Side-chain replacements in a minibinder against a DUF2116 family Zn-ribbon protein

The target, a DUF2116 family Zn-ribbon domain-containing protein from Bacteroidota, had the sequence: MTEQTQQNLPDTGYRQCEVCGLSFEGRSDKRFCSDACRNANKRQVQRISSWQEPAFVEKVHRILRHNRQILKEKIKEEAKLIISKTDLIEAGFHFGYCTSLFSKEMNIYRFCYEYGWLEVENGKILLVKNERQIDL

The starting design, a 77-residue minibinder, had the sequence: QNDYNSPNARIVYEGLKDEEEREKLIRRIRKLDEEDEEMVVNIYEDGDKIYVSVLLPGTLEEVEEKFREFLEEVENQ

Backbone model:
Amino acid sequence: MTEQTQQNLPDTGYRQCEVCGLSFEGRSDKRFCSDACRNANKRQVQRISSWQEPAFVEKVHRILRHNRQILKEKIKEEAKLIISKTDLIEAGFHFGYCTSLFSKEMNIYRFCYEYGWLEVENGKILLVKNERQIDL
Amino acid sequence: QNDYNSPNARIVYEGLKDEEEREKLIRRIRKLDEEDEEMVVNIYEDGDKIYVSVLLPGTLEEVEEKFREFLEEVENQ
Repeated sequence: MTEQTQQNLPDTGYRQCEVCGLSFEGRSDKRFCSDACRNANKRQVQRISSWQEPAFVEKVHRILRHNRQILKEKIKEEAKLIISKTDLIEAGFHFGYCTSLFSKEMNIYRFCYEYGWLEVENGKILLVKNERQIDL
Repeated sequence: QNDYNSPNARIVYEGLKDEEEREKLIRRIRKLDEEDEEMVVNIYEDGDKIYVSVLLPGTLEEVEEKFREFLEEVENQ
């Protein structure tokens, strides 16, 4: 019990975890049995909101797939490739859309699934492929 | 039309051979996750590597800026 207007007994009892459903002992305001379930709830809340999303969500998805196709076609079979930014502009690439960011060696790469890019000096773009960017 | 999207922001910490250093890093990251209700952090350990994935709300530019701030707080003691 943690309320000031009552005895100083702990305000505890058995609860059901809102994520996994298992019983656990805790304060009446504790919603999750562990940090893992708390984090899963954060992600689930974001996912549920997405189920009733505005129509722009499907458009974003199509842009991301379009970007991925462009990157794939440009890099072909190379592990890394430098191209001009103009090449991506002319292909209709949308620089503001990515599925993930990846920090490596003080650079932040942007990825559309497994294909990524990094803006470098002199109007050039470094293209990369990283299969771990599609790991769930 | 809304061009908002929320990419996962990721980093891998490597070469942390000292177990105590890895535990300190993970504690610092988990503390940041607890302090920010809008942030979702996932941590995966594999040997001396620590994989971190962060989901942040906002436009791409806002997400990148928040990710840089996150990295600074994790990496500065």

The site centred on a target strand running from Thr99 to Ser103, with Gly96 and Cys98 in the preceding loop, Ile108 and Arg110 on strand nearby, and Gln133 in a helix. The binder's first strand paired with the target's through backbone hydrogen bonds, while its second helix presented Leu60, Glu64, Phe67 and Arg68. All structures and outcomes described here were computed, and no affinity was measured. Each trial was made on the best design so far, the current lead, and compared with it. Replacements always refer to the binder.

The first trial combined Pro7Leu, Asn8Pro and Ile11Pro, and was predicted to bind much more weakly. In the binder's first strand, Pro7 had rested on target Cys98, Thr99 and Ser100, Asn8 had paired with Thr99 and Leu101, and Ile11 had touched Ser103. The variant could not be placed reliably. Proline lacks a backbone amide hydrogen, so one at position 11 may have disrupted the strand, although the changes were not separated.

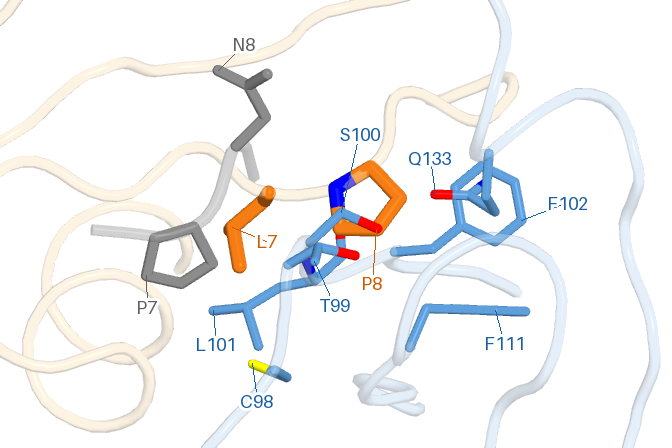
Pro7Leu and Asn8Pro overlaid on the earlier pose near target Cys98 to Phe102, with old side chains in gray, new ones in orange and target residues in blue. Here and below, any dashes link polar atoms that lie close in one sampled model; only those that persist from model to model count as bonds in the text.

Pro7Phe with Asp33Glu, the second trial, also gave a design predicted to bind far more weakly, with no dependable pose. Asp33, in the binder's first helix, had no lasting target contact. Suspicion therefore fell on the phenylalanine, whose ring may have been too bulky for the surface at target Cys98 to Ser100.

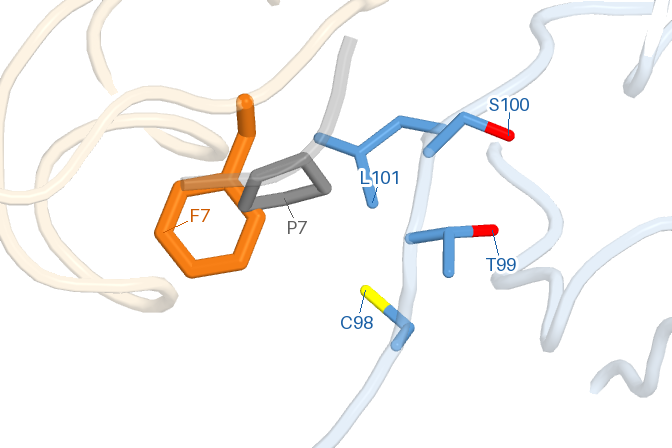
Pro7Phe beside target Cys98, Thr99, Ser100 and Leu101.

The third trial introduced Asn2Leu, Asp33Leu and Asn42Glu, and predicted binding was much weaker. Asn2, in the binder's opening loop, had only grazed target Val60 and Tyr97, and the other positions made no persistent contact. The old contacts did not explain why the pose became uncertain.

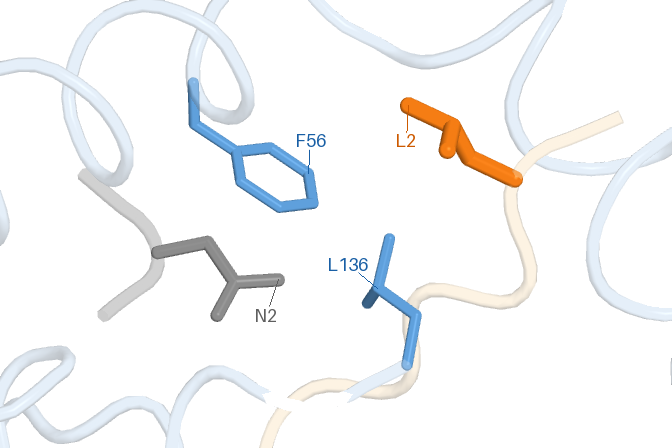
Asn2Leu overlaid on the earlier pose, with target Phe56 and Leu136.

With Arg10Lys, Glu64Val and Phe67Leu, the fourth trial was predicted to bind far more weakly. Binder Arg10 had paired with target Leu101 and Ser103 and hydrogen-bonded to Gln133. Glu64 had formed a salt bridge with target Arg110 and leaned on Ile108, while Phe67 covered Ser103 and Ile108. No convincing complex emerged. Valine cannot form a salt bridge and leucine offers less surface than phenylalanine, so several losses may have added up.

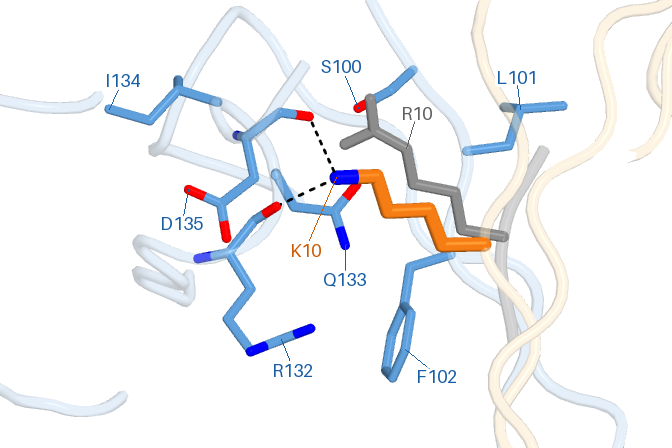
Arg10Lys near target Leu101, Phe102, Arg132 and Gln133.

The fifth trial, Asn8Pro with Asn42Ser, was predicted to bind much more tightly. Pro8 kept the backbone bond to target Leu101, gave up that to Thr99 and packed against Ser100. Binder Leu60 gained contact with target Leu101, while Asn5 lost its hydrogen bond to the Cys98 backbone. Proline may have steadied the start of the strand, but Ser42, in the second strand and without steady target contact, could have contributed indirectly. Both replacements entered the current lead.

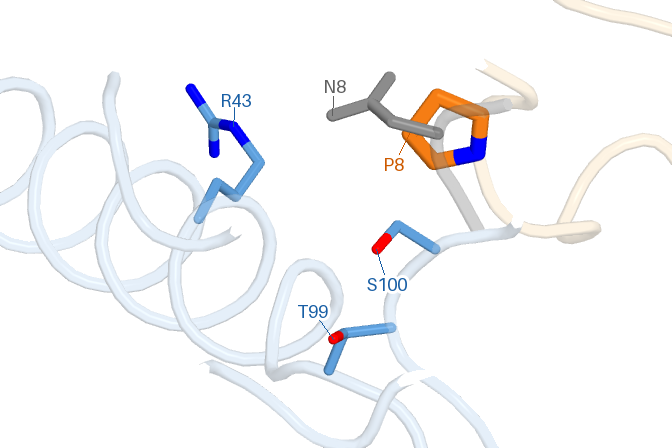
Asn8Pro beside target Arg43, Thr99 and Ser100.

In the sixth trial, Glu61Lys and Leu71Val made predicted binding much weaker and left the pose unresolved. Both lay in the binder's second helix, where Glu61 had brushed target Arg110 and Leu71 had brushed Ser103. Lysine may have been repelled by the arginine, and valine is both shorter than leucine and less suited to a helix.

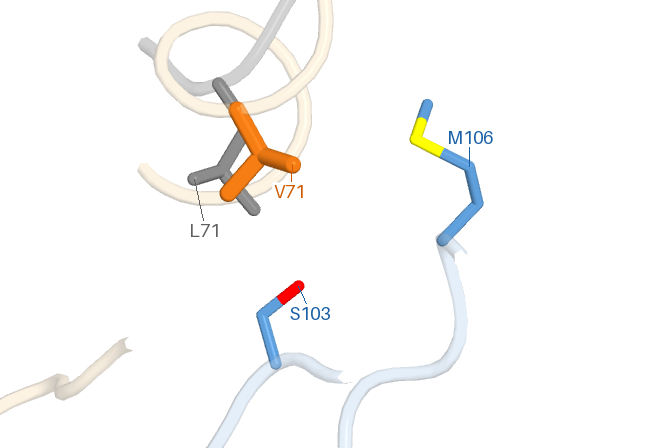
Leu71Val near target Ser103 and Met106.

Leu60Gln and Glu61Tyr followed in the seventh trial, which was predicted to bind far more weakly. Binder Leu60 had nestled among target Gly96, Cys98, Leu101 and Arg110. The variant had no trustworthy pose, plausibly because a polar amide suited this patch poorly, though removing the acid near Arg110 could also have mattered.

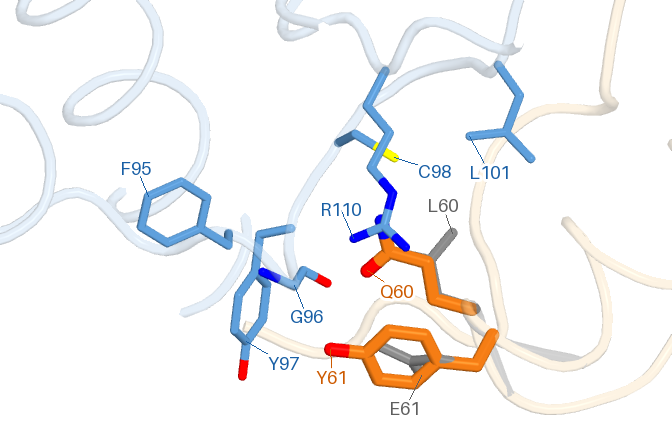
Leu60Gln and Glu61Tyr overlaid on the earlier pose, with target Gly96, Cys98, Leu101 and Arg110.

The eighth trial paired Pro7His with Glu64Gly, and the computed binding was again much weaker. Pro7 had contacted target Cys98 and Ser100, and Glu64 had engaged Ile108 and Arg110. No pose could be assigned with confidence. Glycine removed the salt-bridging side chain and may have loosened the helix, while histidine put an aromatic ring at position 7.

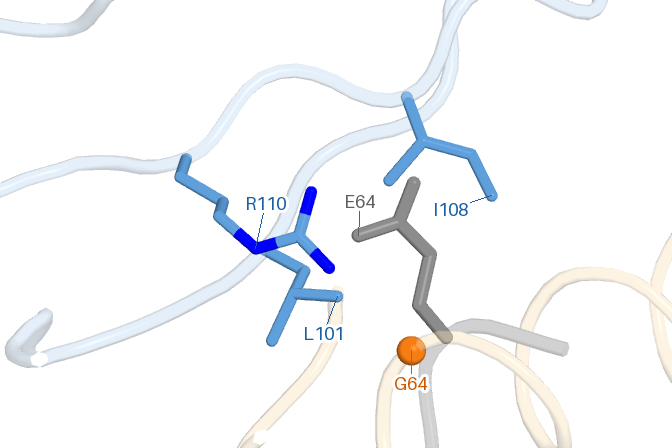
Glu64Gly with target Leu101, Ile108 and Arg110.

A design carrying Arg10Ala and Leu60Arg, the ninth trial, was predicted to bind far more weakly and found no settled position. Alanine could in principle preserve the strand pairing, but not a side-chain bond to the backbone of target Gln133. Arginine at position 60 probably fitted badly, bringing a positive charge to a packing site that included target Arg110.

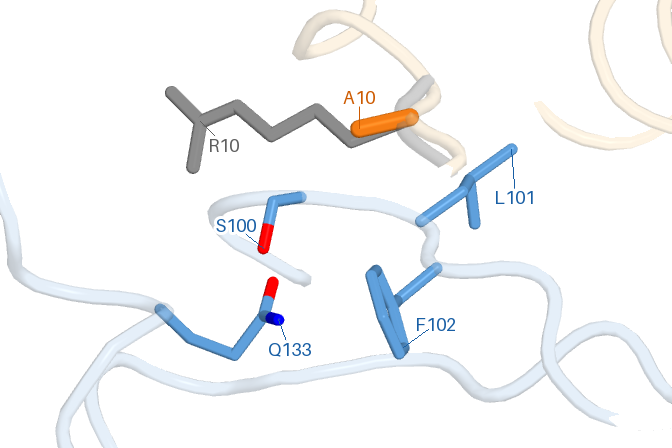
Arg10Ala overlaid on the earlier pose, with target Leu101, Phe102 and Gln133.

The tenth trial made Pro8Val, Arg10Glu and Leu71Phe, with much weaker predicted binding as the result. It altered both binder residues that paired with target Leu101 and enlarged the helix residue beside Ser103. Without a reliable pose, the loss of proline's rigidity, the charge reversal and the added bulk could not be told apart.

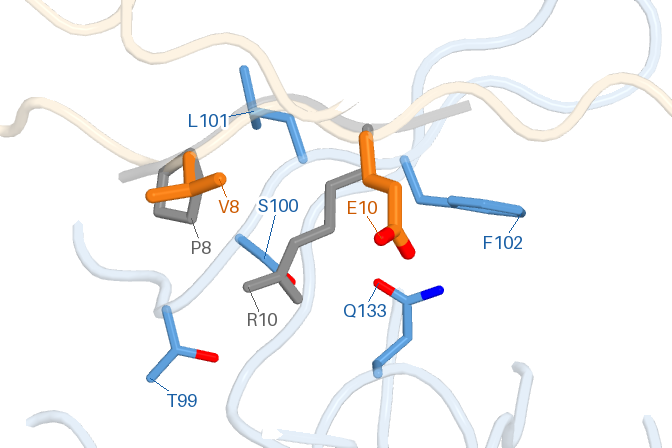
Arg10Glu and Pro8Val overlaid on the earlier pose, with target Thr99 to Phe102 and Gln133.

Arg10Ser and Arg68Trp, in the eleventh trial, were predicted to make the design bind much more weakly. Ser10 retained the pairing with target Leu101 and Ser103 but lost the bond to Gln133. Trp68, in the second helix, kept arginine's contact with target Ile108 and added Met106. Binder Tyr51 also gained packing and a hydrogen bond with target Arg132, and Leu71 settled on Ser103. These contacts did not account for the decline, a reminder that more contact need not mean a better design.

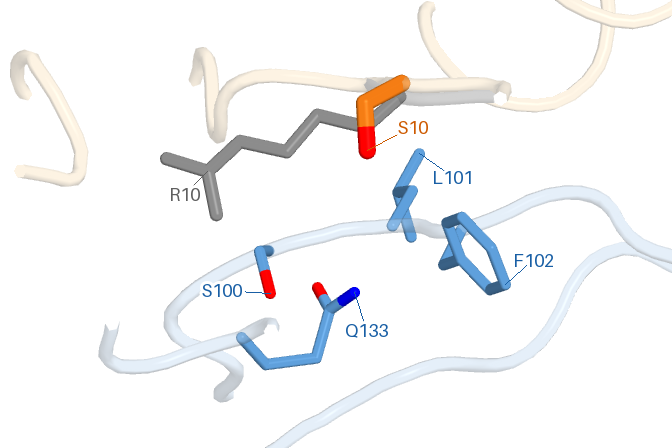
Arg10Ser near target Ser100, Leu101, Phe102 and Gln133.

For the twelfth trial, Pro8Asp with Lys17Asp, the prediction was far weaker binding. Asp8 restored the backbone bond to target Thr99 and kept that to Leu101, but the packing on Ser100 disappeared, as did binder Leu60's contact with Leu101. Binder Pro7, Arg10 and Tyr51 gained packing on target Leu101, Gln133 and Arg132, respectively. Position 17, in a loop, made no steady contact in either form. These mixed changes left the cause unclear.

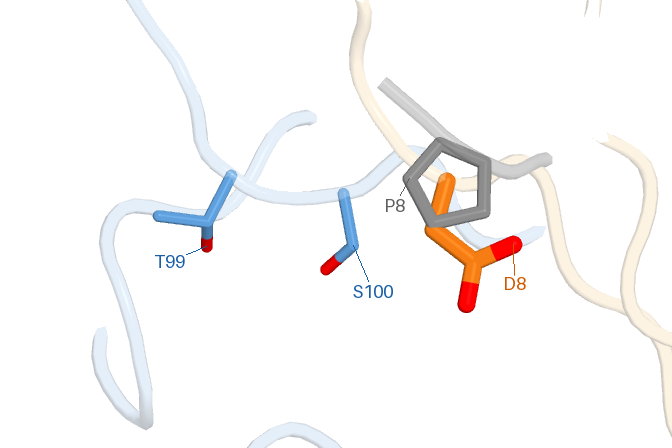
Pro8Asp beside target Thr99 and Ser100.

The thirteenth trial, Arg10Leu with Tyr51Phe, was predicted to bind much more weakly and yielded no credible pose. Tyr51, in the binder's third strand, had lain just within reach of target Arg132. Both replacements removed polar groups facing Arg132 and Gln133, which may have left that polar corner of the target poorly matched.

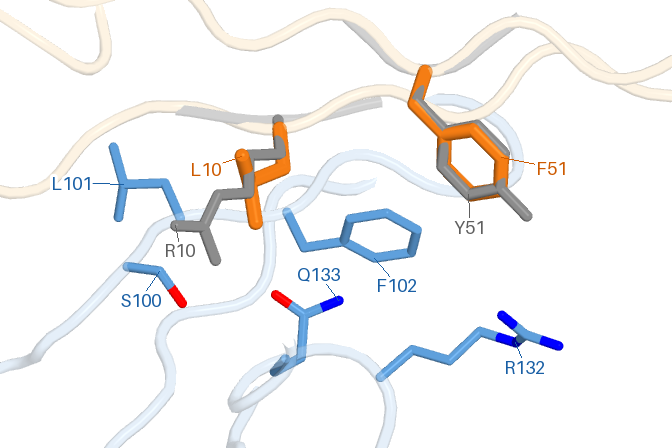
Arg10Leu and Tyr51Phe overlaid on the earlier pose, with target Leu101, Arg132 and Gln133.

In the fourteenth trial, Arg10Asn, Ile11Val and Asp33Glu produced a design predicted to bind more tightly. Asn10 held the pairing with target Leu101 and Ser103 without arginine's bond to the Gln133 backbone, so that bond was evidently dispensable. Val11 still touched Ser103, and Glu33 made no lasting contact. Binder Leu71 now packed on target Ser103, Met106 and Ile108. The smaller strand residues may have let the helix sit closer, though none was tested alone. All three were carried into the current lead.

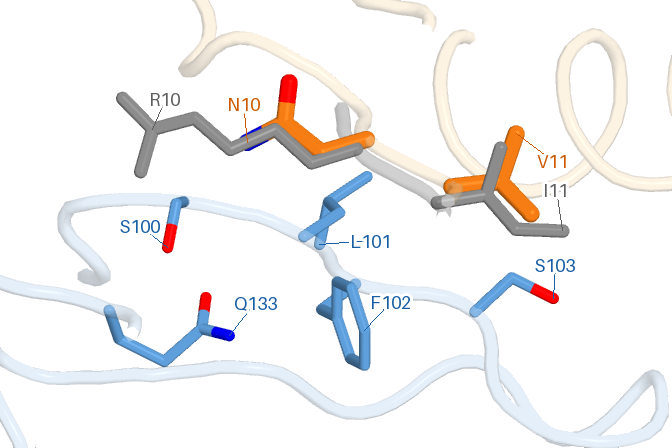
Arg10Asn and Ile11Val with target Ser100 to Ser103 and Gln133.

Pro7Leu and Pro8Asp made up the fifteenth trial, and predicted binding was tighter. Leu7 kept contact with target Cys98 and Thr99 and exchanged Ser100 for the hydrophobic Leu101, while Asp8 maintained the backbone bond to Leu101. Binder Asn2 came to rest on target Tyr97, and Tyr4 and Asn10 gained hydrogen bonds to the backbones of Cys98 and Leu101, respectively. Binder Val12 lost contact with target Phe102, and Leu60 with Leu101. Each replacement had appeared earlier in a variant predicted to be much weaker, so their value seemed to depend on the accompanying residues. The pair joined the current lead.

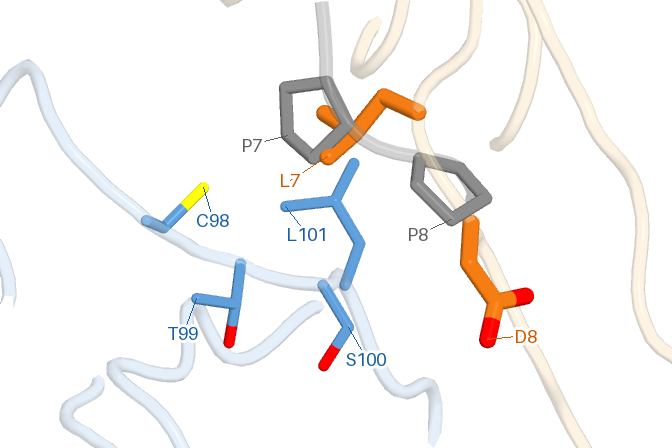
Pro7Leu and Pro8Asp beside target Cys98, Thr99, Ser100 and Leu101.

The sixteenth trial, Leu7Met with Val63Thr, was predicted to bind far more weakly. Met7 still touched target Cys98 and Leu101 but traded Thr99 for Ser100, and binder Tyr4 lost its bond to the Cys98 backbone. Position 63, in the second helix, only skimmed Leu101 before and after. Flexible methionine may have held the opening loop less well, or polar threonine may have disturbed the binder's own packing.

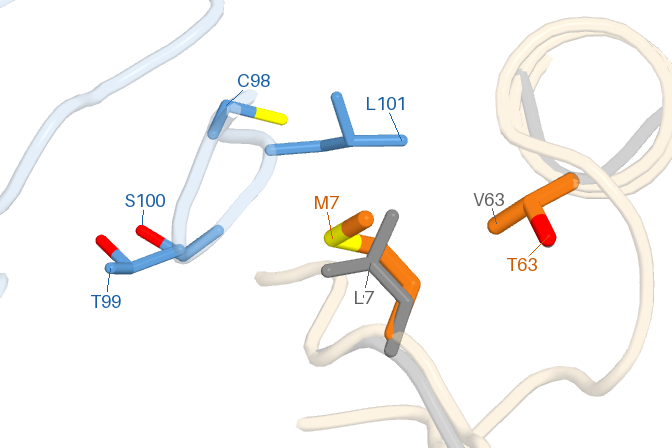
Leu7Met and Val63Thr with target Cys98, Thr99, Ser100 and Leu101.

Tyr4Gly, Asn10His and Glu72Asn, the seventeenth trial, led to weaker predicted binding. Gly4 lost tyrosine's bond to target Cys98. His10 preserved the strand pairing but lacked the bonds that Asn10 made in the current lead to the Leu101 backbone and Gln133. Position 72 remained at the fringe of target Met106, and binder Glu64 no longer packed on Ile108. The lost hydrogen bonds offered a plausible explanation.

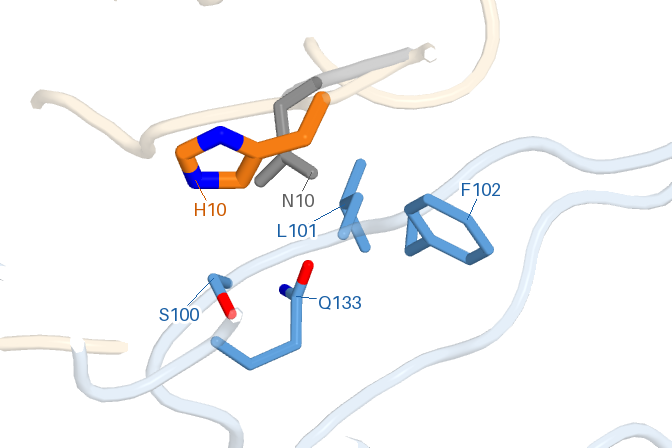
Asn10His near target Ser100, Leu101, Phe102 and Gln133.

The eighteenth trial combined Val11Ile and Leu71Phe, and was predicted to bind much more weakly, with no secure pose. Both binder residues had touched target Ser103, and Leu71 had also fitted against Met106 and Ile108. Earlier leads had accommodated Ile11, so the phenylalanine was the likelier cause, although enlarging both residues may have crowded their shared surface.

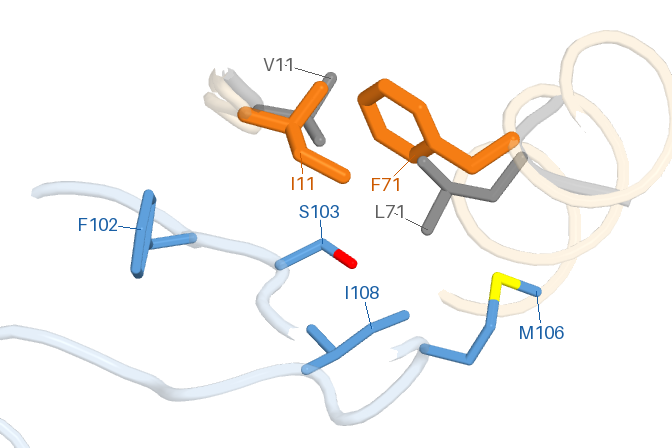
Leu71Phe and Val11Ile overlaid on the earlier pose, with target Phe102, Ser103, Met106 and Ile108.

The best design overall came from the fifteenth trial. It carried Pro7Leu, Asn8Asp, Arg10Asn, Ile11Val, Asp33Glu and Asn42Ser, had a confidently modelled interface, and was predicted to bind much more tightly than the starting design.

Its sequence was: QNDYNSLDANVVYEGLKDEEEREKLIRRIRKLEEEDEEMVVSIYEDGDKIYVSVLLPGTLEEVEEKFREFLEEVENQ

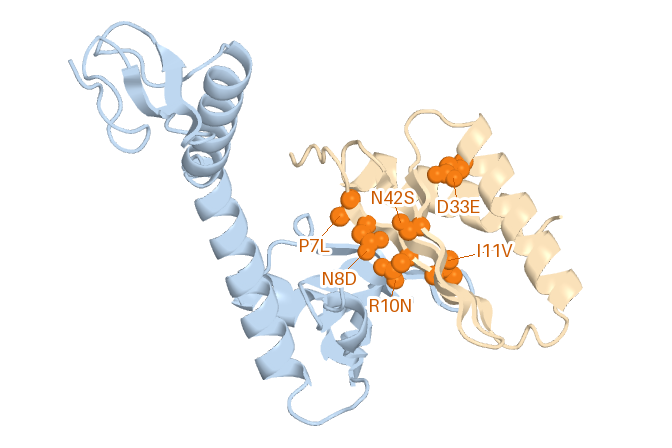
The whole final complex, with the target in pale blue, the binder in pale orange and side chains that differ from the start as orange spheres.

Taken together, the predictions favored a binder strand paired with target Leu101 and Ser103 through positions 8 and 10. The preferred set was hydrophobic Leu7 against target Cys98, Thr99 and Leu101, Asp8 beside it, a small amide at position 10 able to reach the Leu101 backbone and Gln133, and compact Val11 on Ser103. Ahead of the strand, binder Asn2 and Tyr4 hydrogen-bonded to target Tyr97 and Cys98. On the helix, they favored leucine at position 60 against target Gly96, Cys98 and Arg110, glutamate at 64 for the salt bridge to Arg110, and Phe67, Arg68 and Leu71 covering Ile108 and its surroundings. They disfavored variants with aromatic rings at position 7, proline at 11, polar or charged residues at 60, no acid at 61 or 64, tryptophan at 68, or valine or phenylalanine at 71. Because every trial changed several residues, these preferences remained inferences from combinations.